The starting design is a nanobody of 124 residues, and the model finds no reliable way to seat it on its target, an EthD family reductase from Pseudonocardia. Nothing here has been tested at the bench: all structures and all effects on binding are computed.

Target sequence, possibly a single domain of the protein: MYLLTATYAHPDDPERFLAHFRDVHSPIVRRFPGLRHLSWSRCETADGTPPPDHLIARVGFADRESALAALASPAGKEAVDDLALFAGAGVRIDLGEEVVEL

Starting nanobody: QVQLVESGGSLVQPGGSLRLSCAASGRTSSILSMGWFRQAPGKEREFVAAIYLLTGSTNYADSAKGRFTLSRDNTKNTVYLQMNSLKPDDTAVYYCAAATKPAPLDREENYDYWGQGTQVTVSS

This is the structural model for those sequences.
């Protein structure tokens, strides 16, 4: 699978962030053409101290071409525009092939 | 850090066309969007156009819509502003800018890096 990974910085209002992410942003991503996988996790540390980032989302496609086509689609453009409404603290987006070892 | 280098500013007659280029170098992987602003003598700097580099989604100021086209070449980390049907009111220094965080693209305070500017003059 080919993954787009979004790593979100800590927002000023974590509850508002999660509500918007879950109720608005995630539904936009669910409309991506060629979407194979969508998951996210709230970040933690092994010792319970604050993690460096807030939330990591994973968006999966069959290949690089499918991922880029989804980003160029109307839903992809909606998703990027939506980032300004809840992710103003920052987001890092990484692209790469997932190598599955299990 | 990021460096932005504009080129293509020139003197043109009304109705003419120009293509501005902005090449980014340095830590370009941190850039989410790039845009163009302009400042005419005696005026505040104003938004012209911007693009999200990942998706190619564009936003235009009302004064640019229908006449200006913003495009990108991600293989060269370069954006282009094609300006057609130029008017004397388009005379300004044009600045390239780059943003590293999600925010409204039409606000200059949301851009972290700025070029030196290129002069565009439209006169008969």

Residues are numbered sequentially along each chain, without an antibody numbering scheme. Mutations are always in the nanobody, whose binding loops are CDR1, CDR2 and CDR3. Each variant is built on and compared with the incumbent, the best design up to that point.

## Variant 1

Q: L32P in CDR1 comes with Y52T and T55E in CDR2. With no settled pose, Leu32, Tyr52 and Thr55 have no known partners. What do these mutations do?

A: They are expected to reduce affinity, and the pose stays uncertain. Proline restricts the backbone, threonine replaces an aromatic ring and glutamate adds a charge, but their effects cannot be separated. The starting design remains the incumbent.

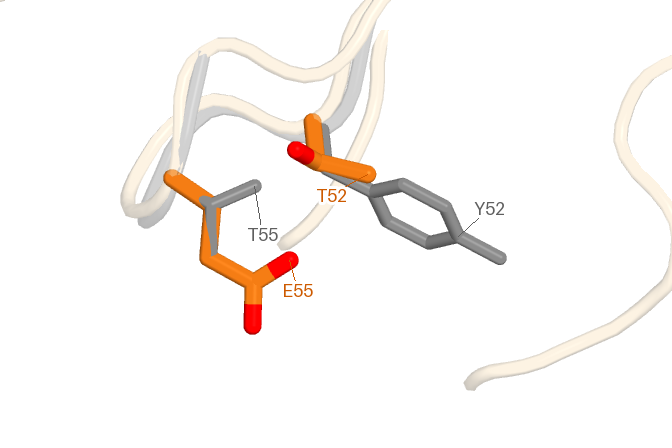
T55E and Y52T, with the old binder laid onto the new pose and no target residue near enough to draw; in all close-ups, old side chains are gray, new ones orange and target residues blue. Dashes in these pictures mark polar contacts in a single prediction; the discussion ignores those that don't recur across predictions.

## Variant 2

Q: T55S removes just a methyl group from Thr55 in CDR2, which has no established contacts. How does the design respond?

A: The mutation is expected to reduce affinity and is set aside. Serine keeps the hydroxyl, but the nanobody still has no dependable placement, so no contact explains the loss.

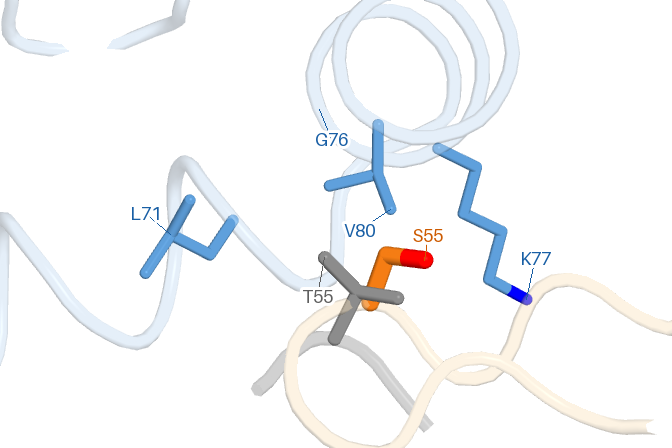
T55S beside the target's Leu71, Gly76, Lys77 and Val80.

## Variant 3

Q: S57P puts a proline into CDR2, while P102G and P104Q take prolines out of CDR3. None of the old residues has a defined partner. What follows?

A: Lower affinity is expected, again without a trustworthy pose. All three mutations alter backbone freedom, so the loops may change shape, though none can be singled out. They are dropped.

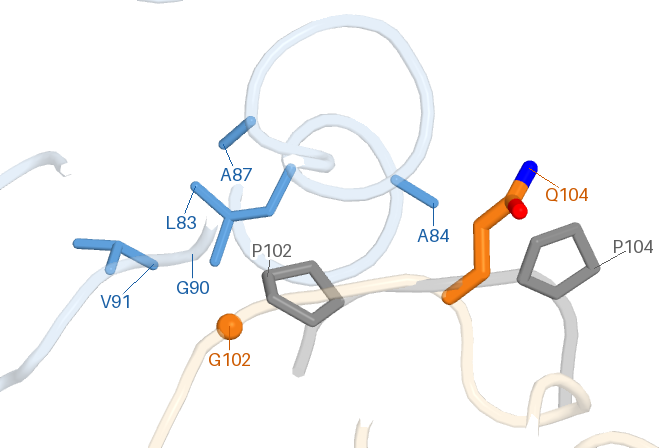
P102G and P104Q near the target's Leu83, Ala84, Ala87 and Val91.

## Variant 4

Q: T55Y gives CDR2 a large aromatic side chain in place of Thr55, whose neighbors on the target are unknown. What is the effect?

A: Tyrosine is expected to reduce affinity and is not kept. The binding mode remains unresolved, leaving no structural explanation. On the starting design, neither shrinking nor enlarging this residue has helped.

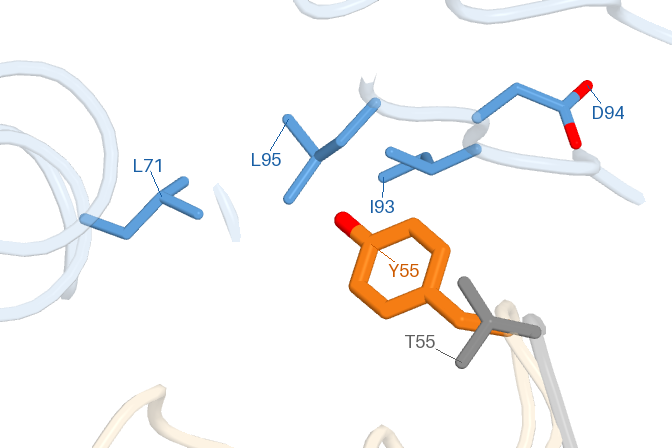
T55Y, with the old binder laid onto the new pose, near the target's Leu71, Ile93, Asp94 and Leu95.

## Variant 5

Q: L32G strips the side chain from Leu32 in CDR1, which has no assigned contacts. How does the variant compare?

A: It is expected to bind more weakly, so the incumbent stands. Glycine offers less nonpolar surface and a looser backbone. Either might matter, but the pose is too uncertain to tell.

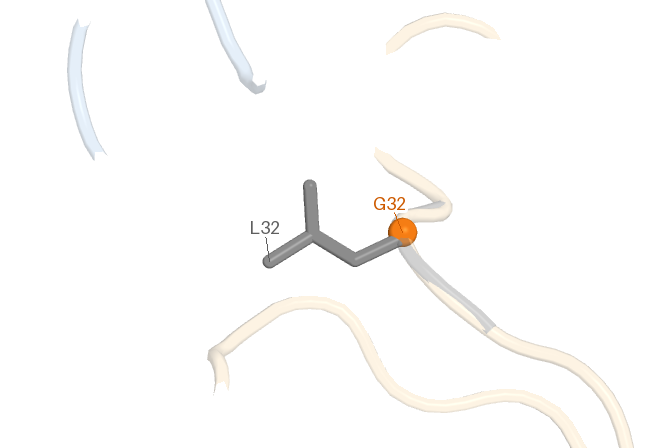
L32G, with the old binder laid onto the new pose and no target residue within drawing distance.

## Variant 6

Q: Y52K and S57F change CDR2, and P104S changes CDR3. Tyr52, Ser57 and Pro104 have no known contacts. What comes of adding a positive charge and a phenyl ring while shedding a proline?

A: The expected result is reduced affinity. No convincing pose emerges, and the combination is discarded without revealing what each mutation would do alone.

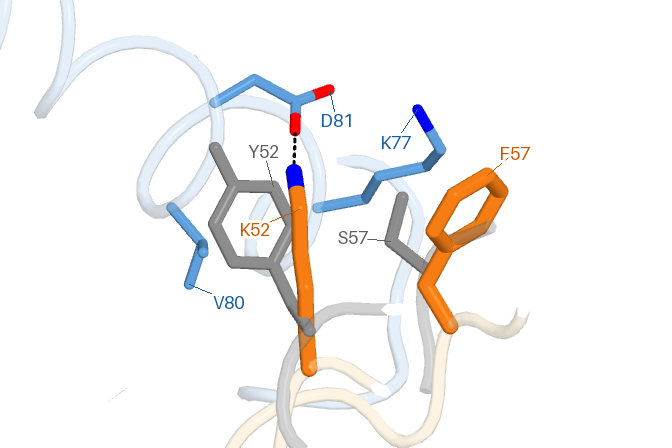
Y52K and S57F alongside the target's Lys77, Val80 and Asp81.

## Variant 7

Q: L32S, Y52V and A103T alter CDR1, CDR2 and CDR3 respectively, at residues with no defined partners. Where does this leave the design?

A: Together they are expected to reduce affinity, and none is retained. Replacing Leu32 and Tyr52 with smaller residues may remove useful packing surface, but the model offers no firm arrangement against which to check that idea.

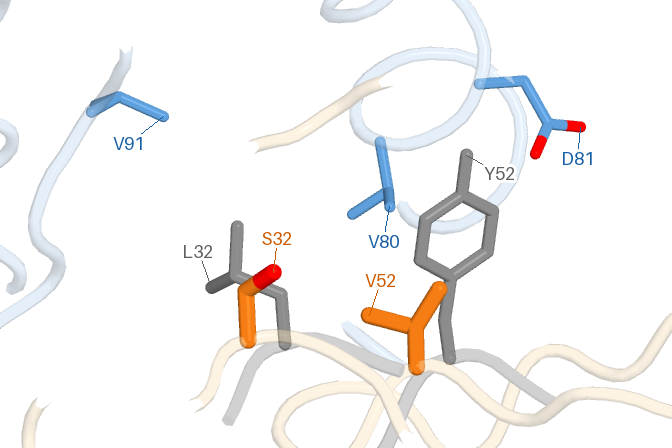
Y52V and L32S with the target's Val80, Asp81 and Val91.

## Variant 8

Q: A103K replaces little Ala103 in CDR3, which has no established contact, with a long, positively charged lysine. What happens?

A: Affinity is expected to stay about the same. A pose does emerge, with Lys103 resting against Gly88 in a target loop. Glycine has no charge to complement the lysine, which may be why the contact brings no clear gain. The starting design stays the incumbent.

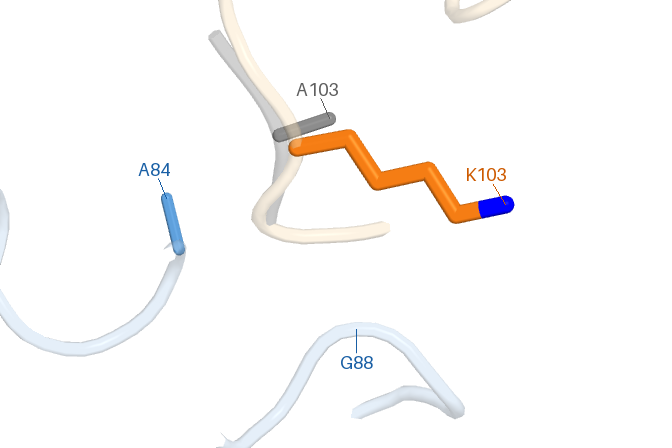
A103K next to the target's Ala84 and Gly88.

## Variant 9

Q: Y52R exchanges Tyr52 in CDR2, still without a known partner, for arginine. How does this variant fare?

A: It is expected to enhance affinity greatly and becomes the incumbent. The nanobody now has a defined pose, with Arg52 forming a salt bridge to Asp81 on a target helix. This charge pair probably anchors CDR2.

Lysine at this position gave no such result in variant 6. Arginine's broad guanidinium group may meet the carboxylate better, or the accompanying mutations may have masked a benefit from lysine.

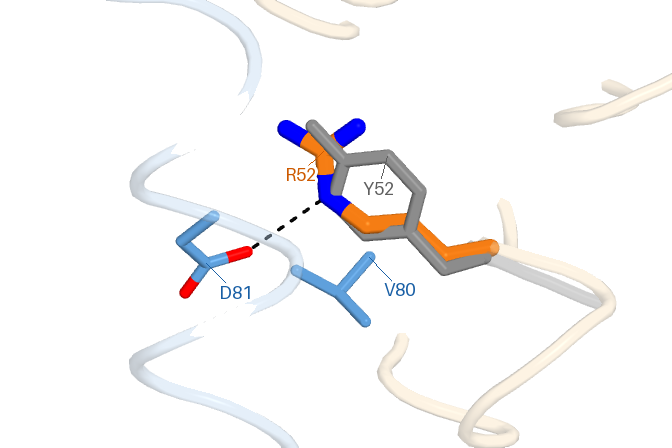
Y52R facing the target's Val80 and Asp81.

## Variant 10

Q: Lys101 in CDR3 lies against Ala89 in a target loop. K101M keeps a long side chain but removes its charge. What is the outcome?

A: A sharp fall in affinity is expected, and the model can no longer place the nanobody reliably. Contact with alanine does not explain this, since methionine could also provide it. The charge may matter for loop shape or wider electrostatics. Lys101 stays.

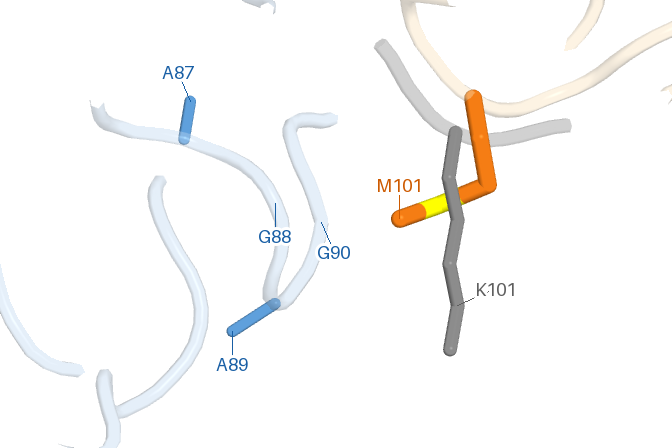
K101M by the target's Ala87, Gly88, Ala89 and Gly90.

## Variant 11

Q: L32F, T55S and P104K arrive together. In CDR1, Leu32 only grazes the target's Val91. In CDR2, Thr55 packs against the target's Leu71, Lys77 and Val80, and in CDR3, Pro104 just brushes the target's Ala84. What does the combination do?

A: It is expected to enhance affinity by a wide margin, and all three mutations pass into the new incumbent. Phe32 lies against the target's Val80 and Leu83. Ser55 keeps the contacts with Lys77 and Val80 but loses Leu71, while Lys104 still only skims Ala84. Elsewhere in the nanobody, Arg52 gains packing against the target's Val80 and Asp81, and Leu54 against Val80.

The phenyl ring plausibly covers the nonpolar helix face better than leucine, and the smaller serine may let CDR2 settle closer. No mutation can take sole credit, however. T55S alone was unfavorable on the starting design, so any benefit from it would depend on context.

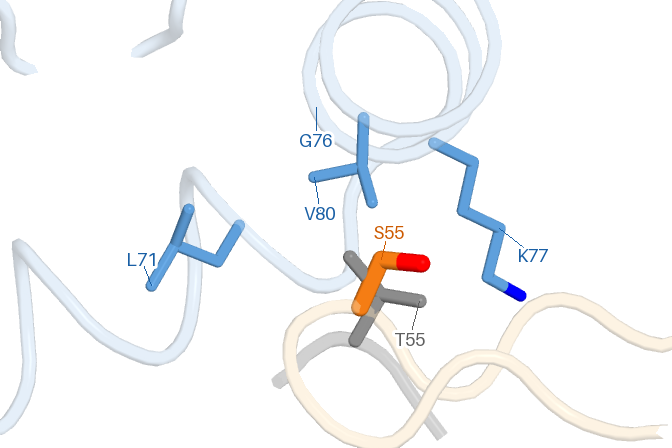
T55S among the target's Leu71, Gly76, Lys77 and Val80.

## Variant 12

Q: Arg52 in CDR2 now packs against the target's Val80 and Asp81 and forms a salt bridge with the latter. What happens when R52Y restores the original tyrosine?

A: The reversion is expected to reduce affinity. Tyr52 still packs against both residues, but the salt bridge is gone. This suggests that charge pairing adds something bulk alone cannot supply, although the rest of the interface can now hold a pose without it. Arg52 is retained.

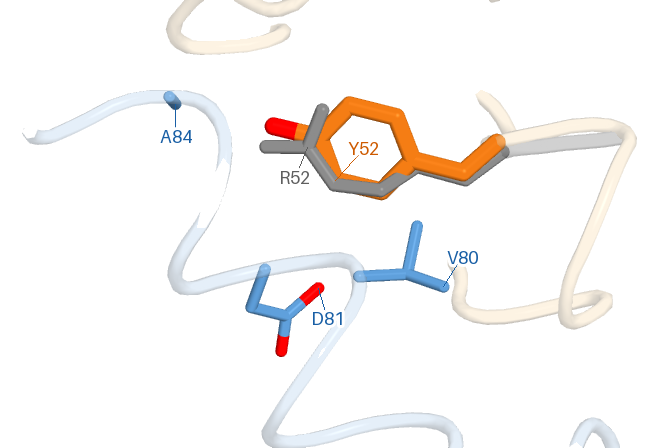
R52Y with the target's Val80, Asp81 and Ala84.

## Variant 13

Q: G56Y and S57N in CDR2 accompany P102G in CDR3. Gly56 has a glancing contact with the target's Lys77, while Ser57 packs against Lys77 and hydrogen-bonds to the target's Asp81. Pro102 nestles against the target's Leu83, Ala87 and Val91. How does the variant compare?

A: Affinity is expected to drop steeply, and the pose becomes unreliable. Tyrosine may crowd the CDR2 turn, asparagine may disturb the hydrogen bond, and glycine gives up proline's packing and rigidity. The variant cannot distinguish these causes, and the incumbent is unchanged.

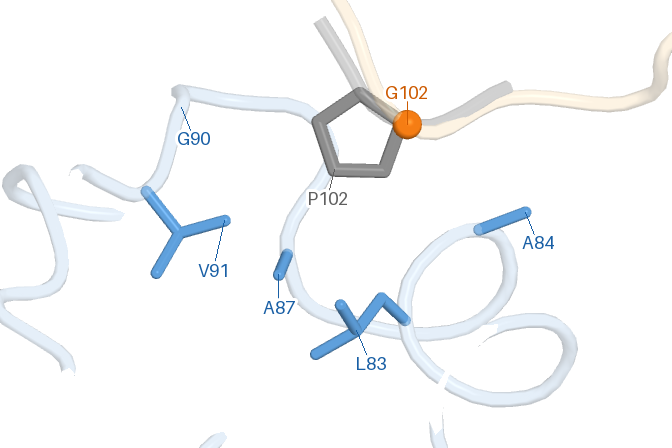
P102G, with the variant laid onto the earlier design's pose, near the target's Leu83, Ala87 and Val91.

## Variant 14

Q: P102A changes only Pro102, the CDR3 residue touching the target's Leu83, Ala87 and Val91. What does a small nonpolar replacement do?

A: Alanine is expected to reduce affinity severely, and no dependable pose survives. Proline's ring probably both fills this nonpolar patch and holds CDR3 in shape. That also makes P102G a plausible contributor to the loss in variant 13. Pro102 stays.

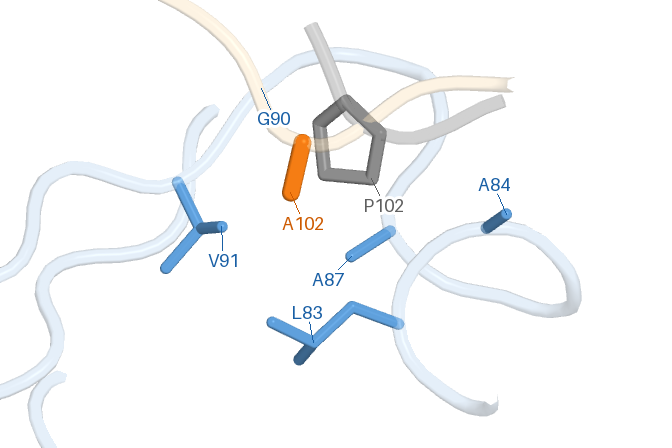
P102A opposite the target's Leu83, Ala84, Ala87 and Val91.

## Variant 15

Q: Ala103 in CDR3 makes only light contact with the target's Ala84. A103W installs the largest aromatic side chain there. What is the result?

A: Much weaker binding is expected, so Ala103 is kept. Trp103 packs against the target's Gly88 and hydrogen-bonds to its backbone, but other contacts disappear. Arg52 no longer packs against the target's Asp81, Ser57 loses its hydrogen bond to that aspartate, and Pro102 leaves the target's Val91.

The rigid indole probably shifts the nanobody away from more valuable interactions. Flexible lysine was tolerated here, though on the starting design.

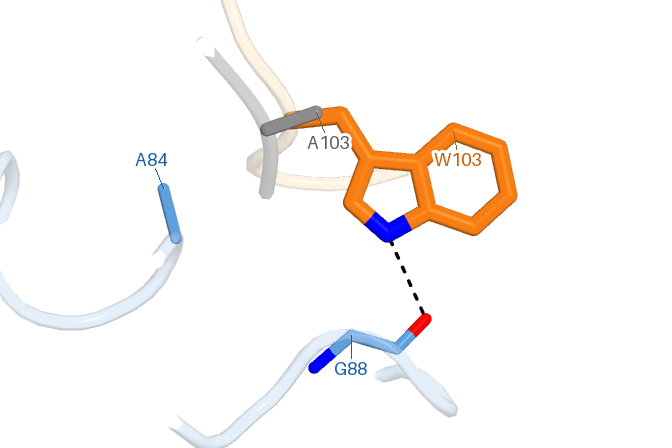
A103W near the target's Ala84 and Gly88.

## Variant 16

Q: Ser55 in CDR2 sits against the target's Lys77 and Val80. How does S55F, which swaps its hydroxyl for a phenyl ring, affect the design?

A: It is expected to reduce affinity substantially, and the nanobody loses its defined placement. There is probably too little room for a ring so close to the helix, which would also fit the result with tyrosine in variant 4. Ser55 remains.

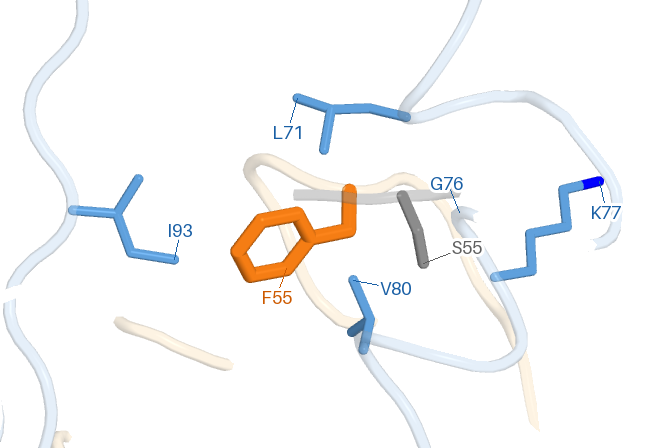
S55F with the target's Leu71, Lys77, Val80 and Ile93.

## Variant 17

Q: Ser57 in CDR2 packs against the target's Lys77 and hydrogen-bonds to its Asp81. S57R brings a long, positive side chain to these oppositely charged neighbors. What follows?

A: The mutation is expected to enhance affinity and is carried forward. Arg57 keeps the packing against Lys77 and replaces the hydrogen bond with a salt bridge to Asp81, joining Arg52 there. Its length probably lets the carbon chain lie along the lysine while the charged tip reaches the aspartate.

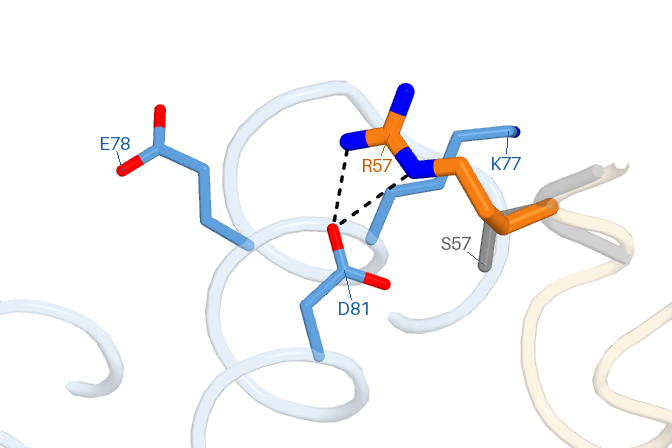
S57R beside the target's Lys77, Glu78 and Asp81.

## What the predictions favor

Variant 17 is the best design overall. It carries L32F, Y52R, T55S, S57R and P104K, has a confidently modelled interface, and is expected to bind far more strongly than the starting design.

Final nanobody: QVQLVESGGSLVQPGGSLRLSCAASGRTSSIFSMGWFRQAPGKEREFVAAIRLLSGRTNYADSAKGRFTLSRDNTKNTVYLQMNSLKPDDTAVYYCAAATKPAKLDREENYDYWGQGTQVTVSS

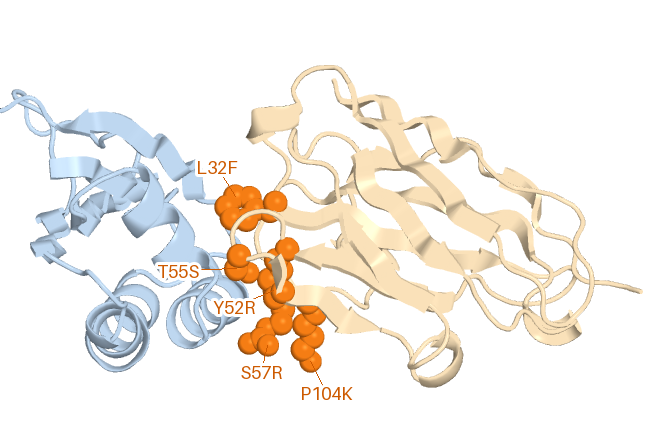
The whole final complex, with the target pale blue, the binder pale orange and the side chains that differ from the start as orange spheres.

The predictions favor charge pairing at the target's Asp81 combined with close packing on the nonpolar surface nearby. Arginines at nanobody positions 52 and 57 supply the salt bridges, and each is supported by a single-mutation comparison. Arg52 also packs against the target's Val80, and Arg57 against its Lys77.

The target's nonpolar helix and strand residues take hydrophobic partners. In the final model, the nanobody's Phe32 covers Leu83 and Val91, its Leu54 meets Leu71, Val80 and Ile93, and its Pro102 fits against Leu83, Ala87 and Val91. Of these, only proline is shown by an isolated mutation to matter; Phe32 arrived with other changes, and Leu54 was never varied.

Nanobody position 55 appears to suit a small residue, with serine lying against the target's Lys77 and Val80 and making a backbone hydrogen bond to Lys77. Lysine is preferred over methionine at position 101, beside the target's Ala89, for reasons the contacts leave open. Lys104 has no demonstrated role of its own.

The predictions argue against aromatic rings at nanobody position 55, tryptophan at 103, removing the charge at 52 or 101, and replacing Pro102 with a smaller residue. Above all, they favor preserving the contacts around the target's Asp81 and its neighboring nonpolar patch over reaching for new ones at the edge.